User: The target is a eukaryotic thioredoxin domain-containing protein.

Target sequence: MPIITDYKLPSSVDALDLTAESNSPFFISFHASRDPNTGEPWCPDVRAALPPLKAAFSADAGPRVAFIEVGHRPEWRDTTNVYRTKWNVRNLPTLARYERVDGKVKEVGRLVEGEILDSKRLKEFINGSSASL

Starting nanobody, numbered sequentially: QVKLQESGGGLVQPGGSLRLSCASSVPLIGRYYMGWYRQAPGKQRELVAGIISIGYTFYADSVKGRFTISRDDAKNTVFLQMNSLTTEDTAVYYCNAEIWVRGDWDGYWGQGTQVTVSS

Predicted complex (target, then binder):
């Protein structure tokens, strides 16, 4: 299943499990948490991004992505939120790409907010070039 | 205080069409979202369609190809054109707006308009 909704995010990038070749590249998409009254993320930019994200990661043989909920509005507004402080998430949504580079796991790029809605940019980010141009 | 007024609901036969409108009491300037949710009796409210201020639109899978969201910027109004209706589209349809104010989203809901698809 290329979209992982119950992924347990480790404490640091180095702890991401990319030891198997099939686990790289790995993506994390950081989202506003779902509102229990509607079942949708509270942030409308995340709501807009879900359909293209789900479509882009639909291929069984394609790369894997973890969808991570970063909190409801009060938790997100808190500047000590671990996703802000430990994962450098400043915008919702944020789609980050991770690879094993020279034996180390690194974030190699990210798309934020409306950049995810640009289908050419999204396709190239997921399937094409890496930051190691 | 943003107020949202839905209109255009009613009774329609399967295969028919309806056009819903949602008018905002204030100009929608800057960064915003407008969208439609629906709730059938005994079911959870679900997203139907949305449009963000840059013009990007998105849809629930169940309505894709049949429903079209659009807007009239001069009237601060968002429309939902609903074609090829089935009985499963029967629900109260709610307009939702999110407006970006001072670095945060403020959300608003209309009172809803009933759509009934019945043969």
């Amino acid at each position: 299943m290329p979209i992982i909704t119950d992924y347990k995010l480790p404490s640091s990038v180095d702890a991401l499990d990319l030891t198997a070749e099939s686990n790289s590249p790995f993506f994390i998409s950081f989202h506003a948490s779902r509102d229990p009254n509607t079942g949708e993320p509270w942030c409308p930019d995340v709501r807009a991004a879900l359909p293209p994200l789900k479509a882009a990661f639909s291929a069984d043989a394609g790369p894997r992505v973890a969808f991570i909920e970063v909190g409801h509005r009060p938790e997100w507004r808190d500047t000590t939120n671990v996703y802000r402080t430990k994962w450098n998430v400043r915008n919702l949504p944020t789609l980050a790409r991770y690879e094993r580079v020279d034996g180390k796991v690194k974030e190699v790029g990210r798309l934020v907010e409306g950049e995810i809605l640009d289908s050419k940019r999204l396709k190239e980010f997921i399937n094409g070039s890496s930051a190691s141009l | 205080q943003v107020k949202l007024q839905e209109s255009g609901g009613g009774l329609v036969q399967p295969g028919g069409s309806l056009r819903l409108s949602c008018a905002s009491s204030v100009p929608l300037i800057g960064r915003y979202y407008m969208g439609w949710y629906r709730q059938a009796p005994g079911k959870q409210r679900e997203l139907v369609a949305g449009i963000i201020s840059i013009g990007y639109t998105f849809y629930a899978d169940s309505v894709k190809g049949r429903f079209t969201i659009s807007r009239d910027d001069a009237k601060n109004t968002v429309f939902l054109q609903m074609n090829s209706l089935t009985t499963e589209d029967t629900a109260v349809y709610y307009c939702n707006a999110e407006i970006w104010v001072r670095g945060d989203w403020d959300g608003y809901w209309g009172q809803g308009t009933q759509v009934t698809v019945s043969s």

Reply: All structures and binding outcomes here come from computational prediction, not measurement.

User: The first round pairs the binder mutations F58P and D104N. F58, in CDR2, rests against target R47 and A48, while D104, in CDR3, forms a salt bridge with target R77. Is that predicted to be good or bad for binding?

Reply: Very bad, with no reliable binding pose predicted. Proline removes an aromatic surface and constrains the backbone, and asparagine removes a charge, so either could be responsible. The starting design remains the parent sequence.

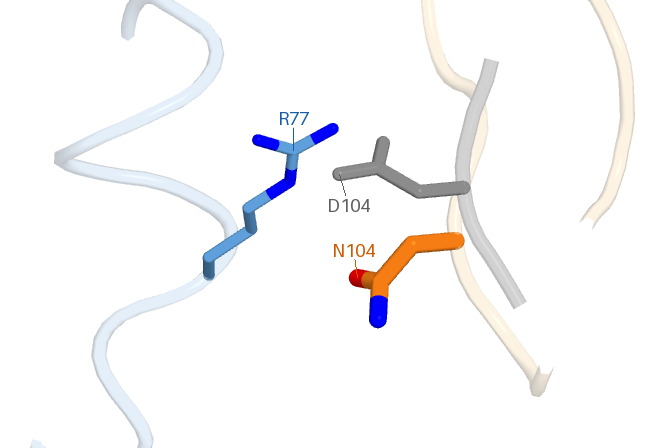
D104N near target R77, with the old side chain gray, the new one orange and target residues blue. Here and below, any dashes link polar atoms that lie close in one sampled model; the text goes by what most predictions agree on, which may be fewer bonds.

User: Binder Y56, in CDR2, lies against target A48 and L117. My colleague expects Y56W to bind more poorly than the parent sequence. Do the predictions agree?

Reply: Yes, they do. Tryptophan keeps L117, reaches target P52 and hydrogen-bonds to the A48 backbone, while binder I52 settles against A48. These added contacts don't explain the decline, though the larger ring may fit awkwardly.

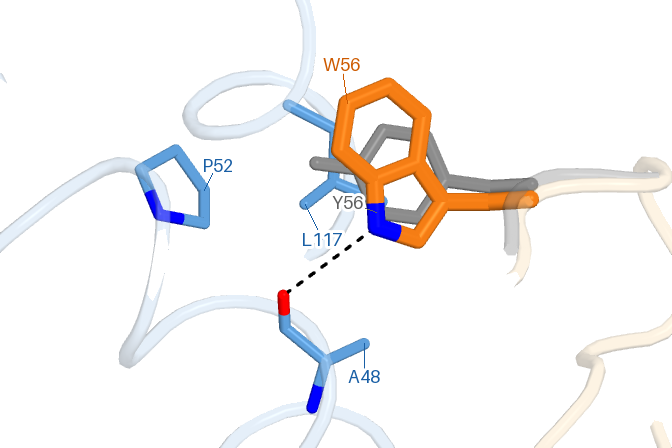
Y56W beside target A48, P52 and L117.

User: Next come R31K and E98F. In CDR1, R31 forms salt bridges with target D45 and E113. In CDR3, E98 touches target P44 and pairs with R47 and R73. Is the variant a stronger or weaker predicted binder?

Reply: Much weaker, and it finds no dependable pose. Lysine preserves a positive charge, whereas phenylalanine cannot pair with the target's arginines. That makes E98F the likelier cause, although this round cannot separate them.

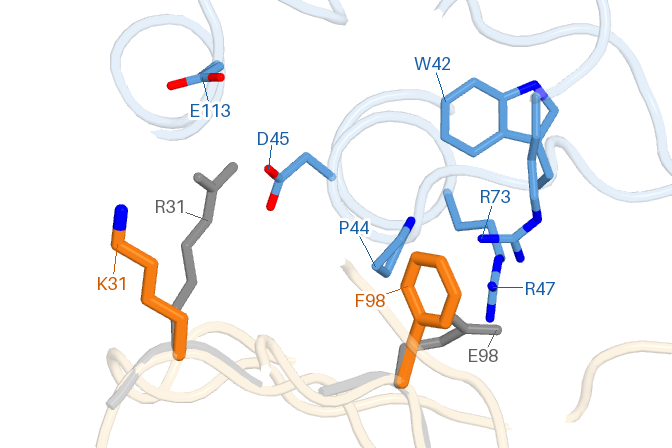
R31K and E98F overlaid on the parent pose, near target D45, R47, R73 and E113.

User: What about E98K with D104E? The original acids face target R47 and R73, and target R77, respectively. Good or bad for predicted binding?

Reply: Very bad, with no convincing complex. Lysine would put a positive charge among arginines, so repulsion is plausible, but the longer acid at 104 may contribute too.

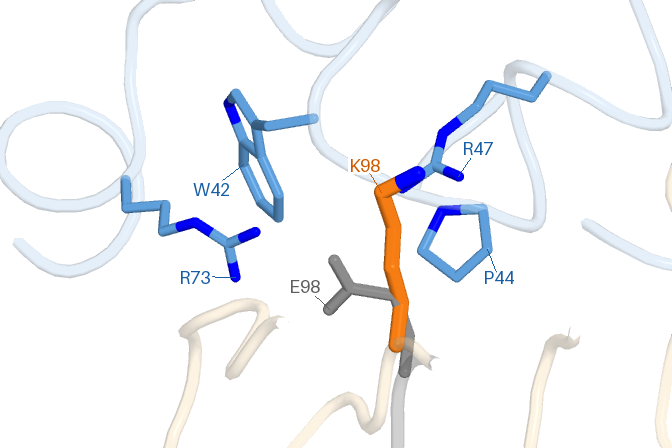
E98K overlaid on the parent pose, near target P44, R47 and R73.

User: G107, in CDR3, makes no lasting contact with the target. Is my colleague right that G107E lowers predicted binding?

Reply: Yes, sharply, and the binder has no settled placement. Lost contacts cannot account for this. Glycine may permit a loop shape, or leave room, that glutamate does not.

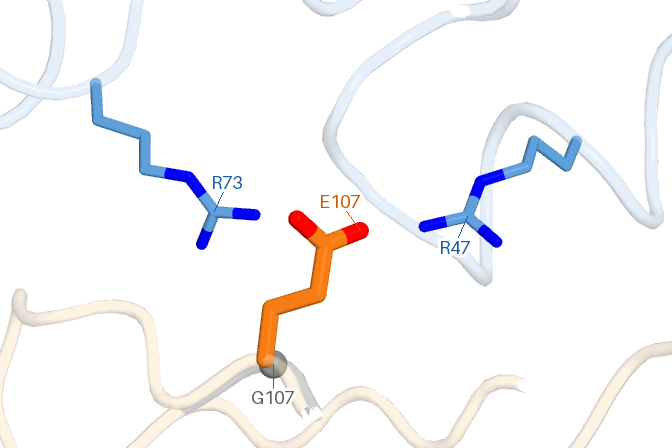
G107E overlaid on the parent pose, near target R47 and R73.

User: Now Y33F with I52K. Y33, in CDR1, sits against target P44 and R47 and hydrogen-bonds to R47. I52, in CDR2, only grazes target A48 and L117. Stronger or weaker in the prediction?

Reply: Far weaker, without a trustworthy pose. The pair removes a hydroxyl and brings a charge beside nonpolar target residues. Burying lysine could be costly, but neither mutation is isolated.

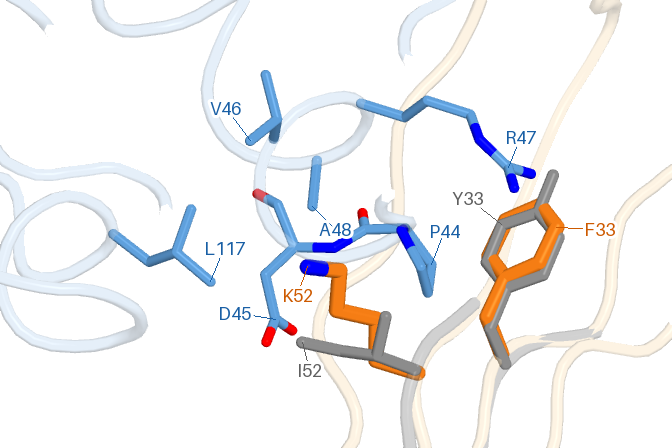
Y33F and I52K overlaid on the parent pose, near target P44, R47, A48 and L117.

User: Y56E replaces the tyrosine lying against target A48 and L117. Is it predicted to be good or bad?

Reply: Very bad, and no clear binding arrangement emerges. Alanine and leucine offer a carboxylate nothing to pair with, so this patch probably needs a nonpolar partner.

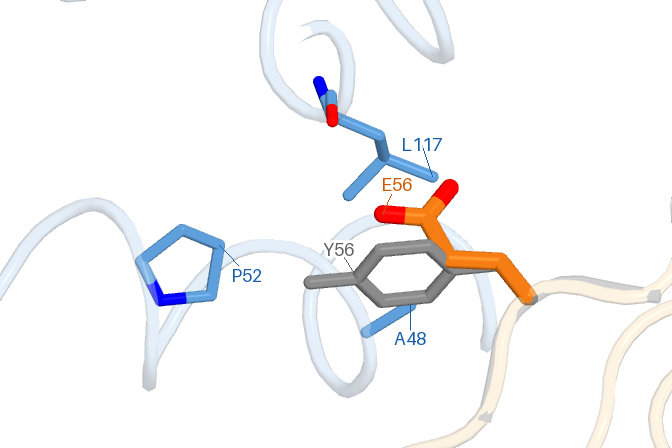
Y56E overlaid on the parent pose, near target A48, P52 and L117.

User: This round makes R31K alone, at the arginine that pairs with target D45 and E113. My colleague suspects poorer binding. Is that the prediction?

Reply: No, it is predicted to bind more strongly and becomes the parent sequence. K31 pairs only with D45, while binder D104 gains a salt bridge to target R73. The smaller charged group may let the loops settle more favorably. This also points toward E98F as the trouble in their earlier pairing.

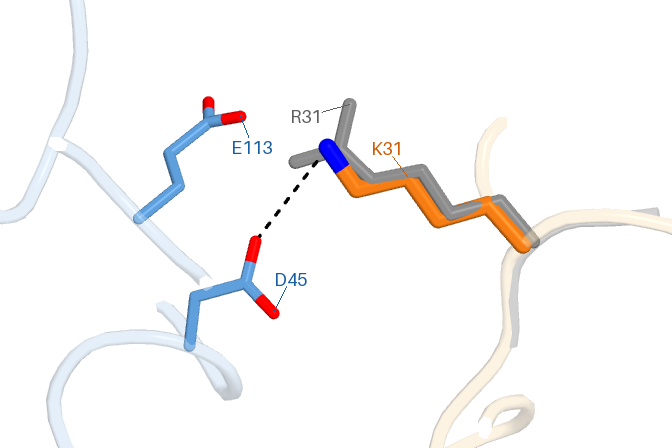
R31K beside target D45 and E113.

User: Next are E98Y and W105Q, both in CDR3. E98 pairs with target R47 and R73. W105 leans on target P44, and its backbone hydrogen-bonds to R73. Is predicted binding stronger or weaker?

Reply: Much weaker, with no credible pose. Losing the acid, the large ring or both could explain it. Every E98 replacement so far has fared badly, but always alongside another mutation.

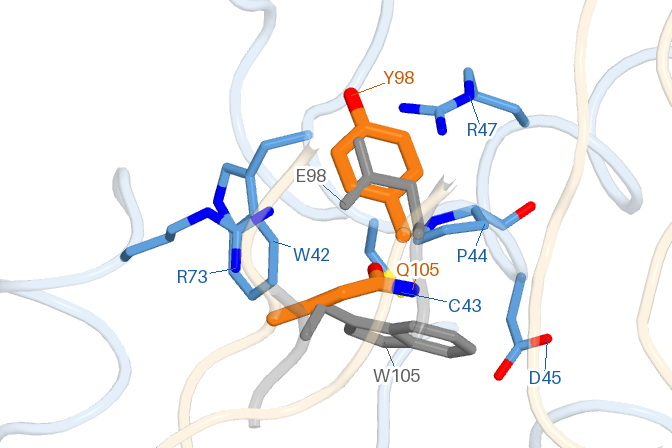
E98Y and W105Q overlaid on the parent pose, near target P44, R47 and R73.

User: Y33S and F58V replace the rings that touch target P44 and R47, and target R47 and A48, respectively. Good or bad for modelled binding?

Reply: Very bad, and the pose becomes uncertain. Shrinking both side chains may leave too little surface around R47, though their separate shares are unknown.

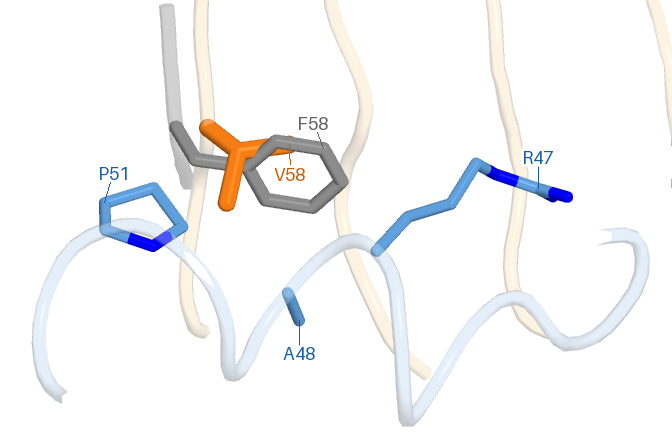
F58V near target R47, A48 and P51.

User: Y33M changes only the tyrosine against target P44 and R47. Does it weaken predicted binding, as my colleague thinks?

Reply: Yes, greatly, leaving no well-defined complex. In this parent sequence, a long, flexible methionine may fit poorly in the space the flat ring occupies.

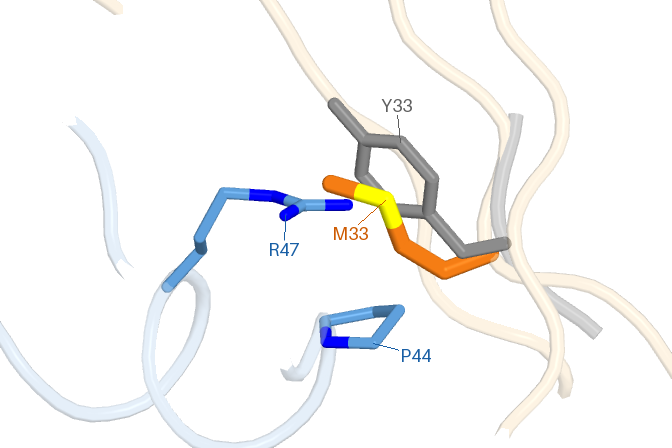
Y33M overlaid on the parent pose, near target P44 and R47.

User: Binder D104 now forms salt bridges with target R73 and R77. Is D104L a stronger or weaker predicted binder?

Reply: Neither, it is about on par, so the parent sequence stays. Leucine gives up the charge pairing but lies against R77. Contact with the arginine's hydrocarbon stem may compensate, and the acid appears dispensable.

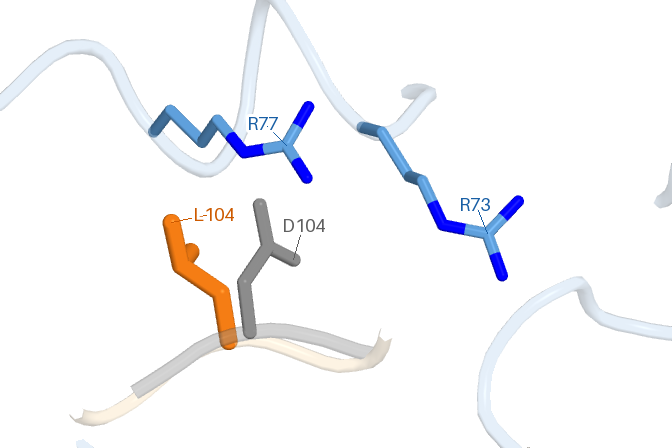
D104L beside target R73 and R77.

User: Binder I52 currently contacts target A48. Is I52L predicted to be good or bad?

Reply: Good, and it is carried forward. Leucine touches target P44 as well as A48, and binder W105 meets target W42. The K31 bridge to D45, the E98 contact with P44 and the W105 backbone bond to R73 disappear. Moving the side chain's branch outward probably suits this nonpolar surface enough to outweigh those losses.

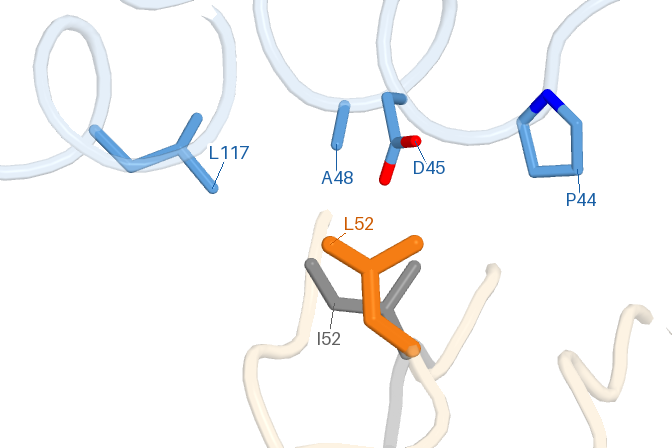
I52L among target P44, D45, A48 and L117.

User: Now Y56F with W100R. Y56 rests on target A48 and L117, while W100, in CDR3, has no persistent target contact. My colleague expects poorer binding. Is that what is computed?

Reply: No, predicted binding is stronger, and both mutations join the parent sequence. F56 keeps the same partners. R100 forms salt bridges with target D45 and E113, as K31 does once more, and E98 regains P44. Meanwhile, Y33 loses its hydrogen bond to R47, L52 leaves P44 and W105 leaves W42. Added positive charge plausibly suits the acidic patch, and phenylalanine the nonpolar one, but neither can take sole credit.

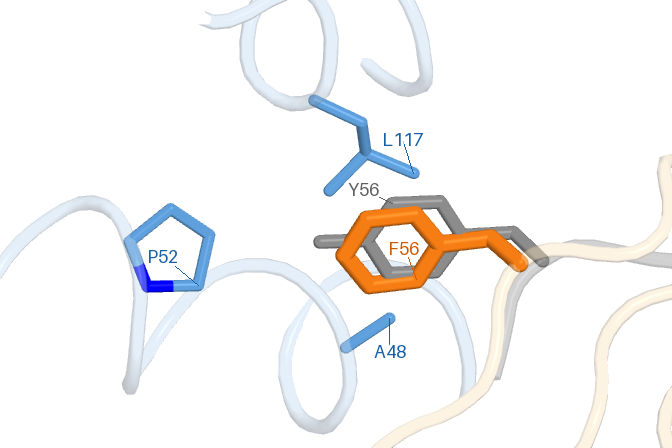
Y56F beside target A48, P52 and L117.

User: F58M replaces the ring against target R47 and A48. Stronger or weaker predicted binding?

Reply: Weaker. Methionine keeps both partners, and contacts even appear elsewhere: L52 with target P44, and hydrogen bonds from binder N96 to R47 and from the W105 backbone to R77. The contacts don't explain the result, but a flat ring may support the arginine better than a flexible chain.

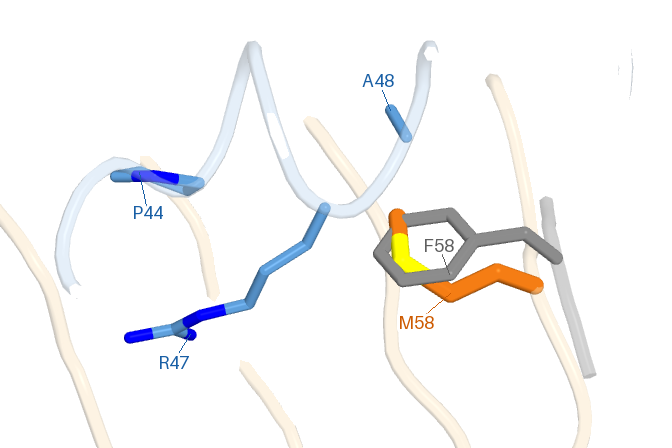
F58M beside target P44, R47 and A48.

User: Binder Y33 now touches just target P44. Is Y33S alone good or bad in the prediction?

Reply: Neither good nor bad, so tyrosine stays. Serine still touches P44, L52 regains P44 and W105 regains W42, while K31 loses its salt bridges and E98 loses R73. The ring is evidently not essential here. The earlier methionine result could reflect that side chain's shape or the different parent sequence.

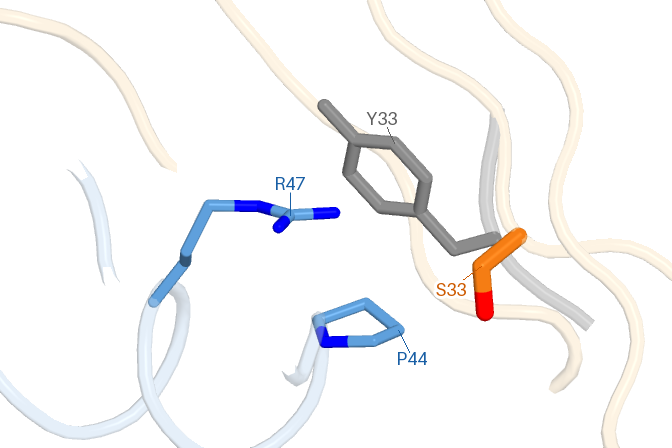
Y33S beside target P44 and R47.

User: F56 contacts target A48 and L117. Is my colleague right to expect poorer predicted binding from F56N?

Reply: Yes. Asparagine keeps L117 but loses A48. Binder Y33 recovers its hydrogen bond to R47, and the other contacts shift just as with Y33S. Since those shifts cost little there, the likelier cause is a small polar group covering this nonpolar patch poorly.

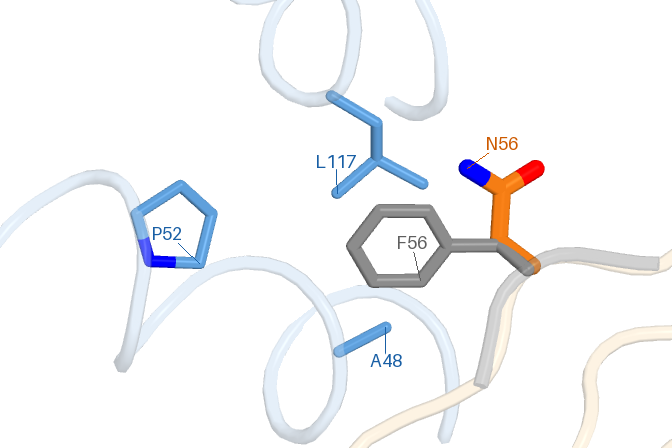
F56N beside target A48, P52 and L117.

User: Binder W105 now lies against target C43 and P44. Is W105H a stronger or weaker predicted binder?

Reply: Far weaker. Histidine makes a backbone hydrogen bond to target R73 but loses the contacts with C43 and P44. L52 touches P44, and K31 loses its salt bridges. The smaller, more polar ring probably cannot replace tryptophan's broad surface.

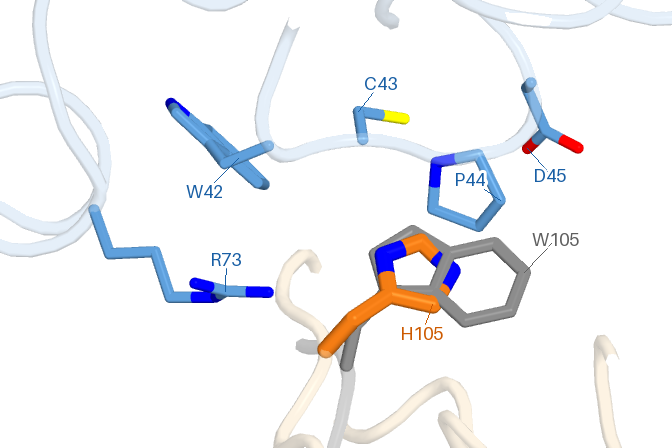
W105H near target W42, C43, P44 and R73.

User: Which design comes out best overall?

Reply: The one carrying R31K, I52L, Y56F and W100R. It has a confidently modelled interface and is predicted to bind far better than the start.

Final sequence: QVKLQESGGGLVQPGGSLRLSCASSVPLIGKYYMGWYRQAPGKQRELVAGILSIGFTFYADSVKGRFTISRDDAKNTVFLQMNSLTTEDTAVYYCNAEIRVRGDWDGYWGQGTQVTVSS

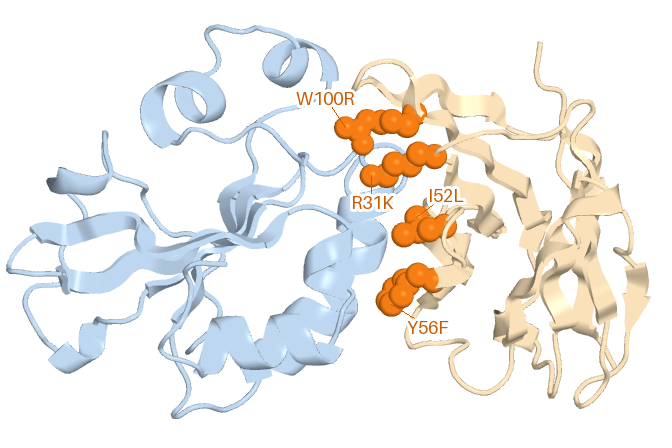
The final complex, with the target pale blue, the binder pale orange and side chains that differ from the start as orange spheres.

User: What does this target want from a binder?

Reply: The predictions favor nonpolar side chains of the right shape, flanked by complementary charges. On the binder, that means tryptophan at 105 against target C43 and P44, leucine at 52 against A48, and phenylalanine at 58 against R47 and A48. Position 56 does best with a single aromatic ring over A48 and L117.

Binder K31 and R100 meet the target's acidic D45 and E113, while binder E98 meets its basic R47 and R73. Keeping E98 looks prudent, although it is never changed alone. The framework residues Y37, Q44 and L47 contact the target loop from P36 to E40, but their importance is untested.

Binder position 104 tolerates leucine, and 33 tolerates serine in the final design. The predictions argue against glutamate, asparagine or tryptophan at 56, methionine at 33 or 58, histidine at 105 and glutamate in place of G107. They favor fit over added contacts, since extra hydrogen bonds repeatedly accompany weaker predicted binding.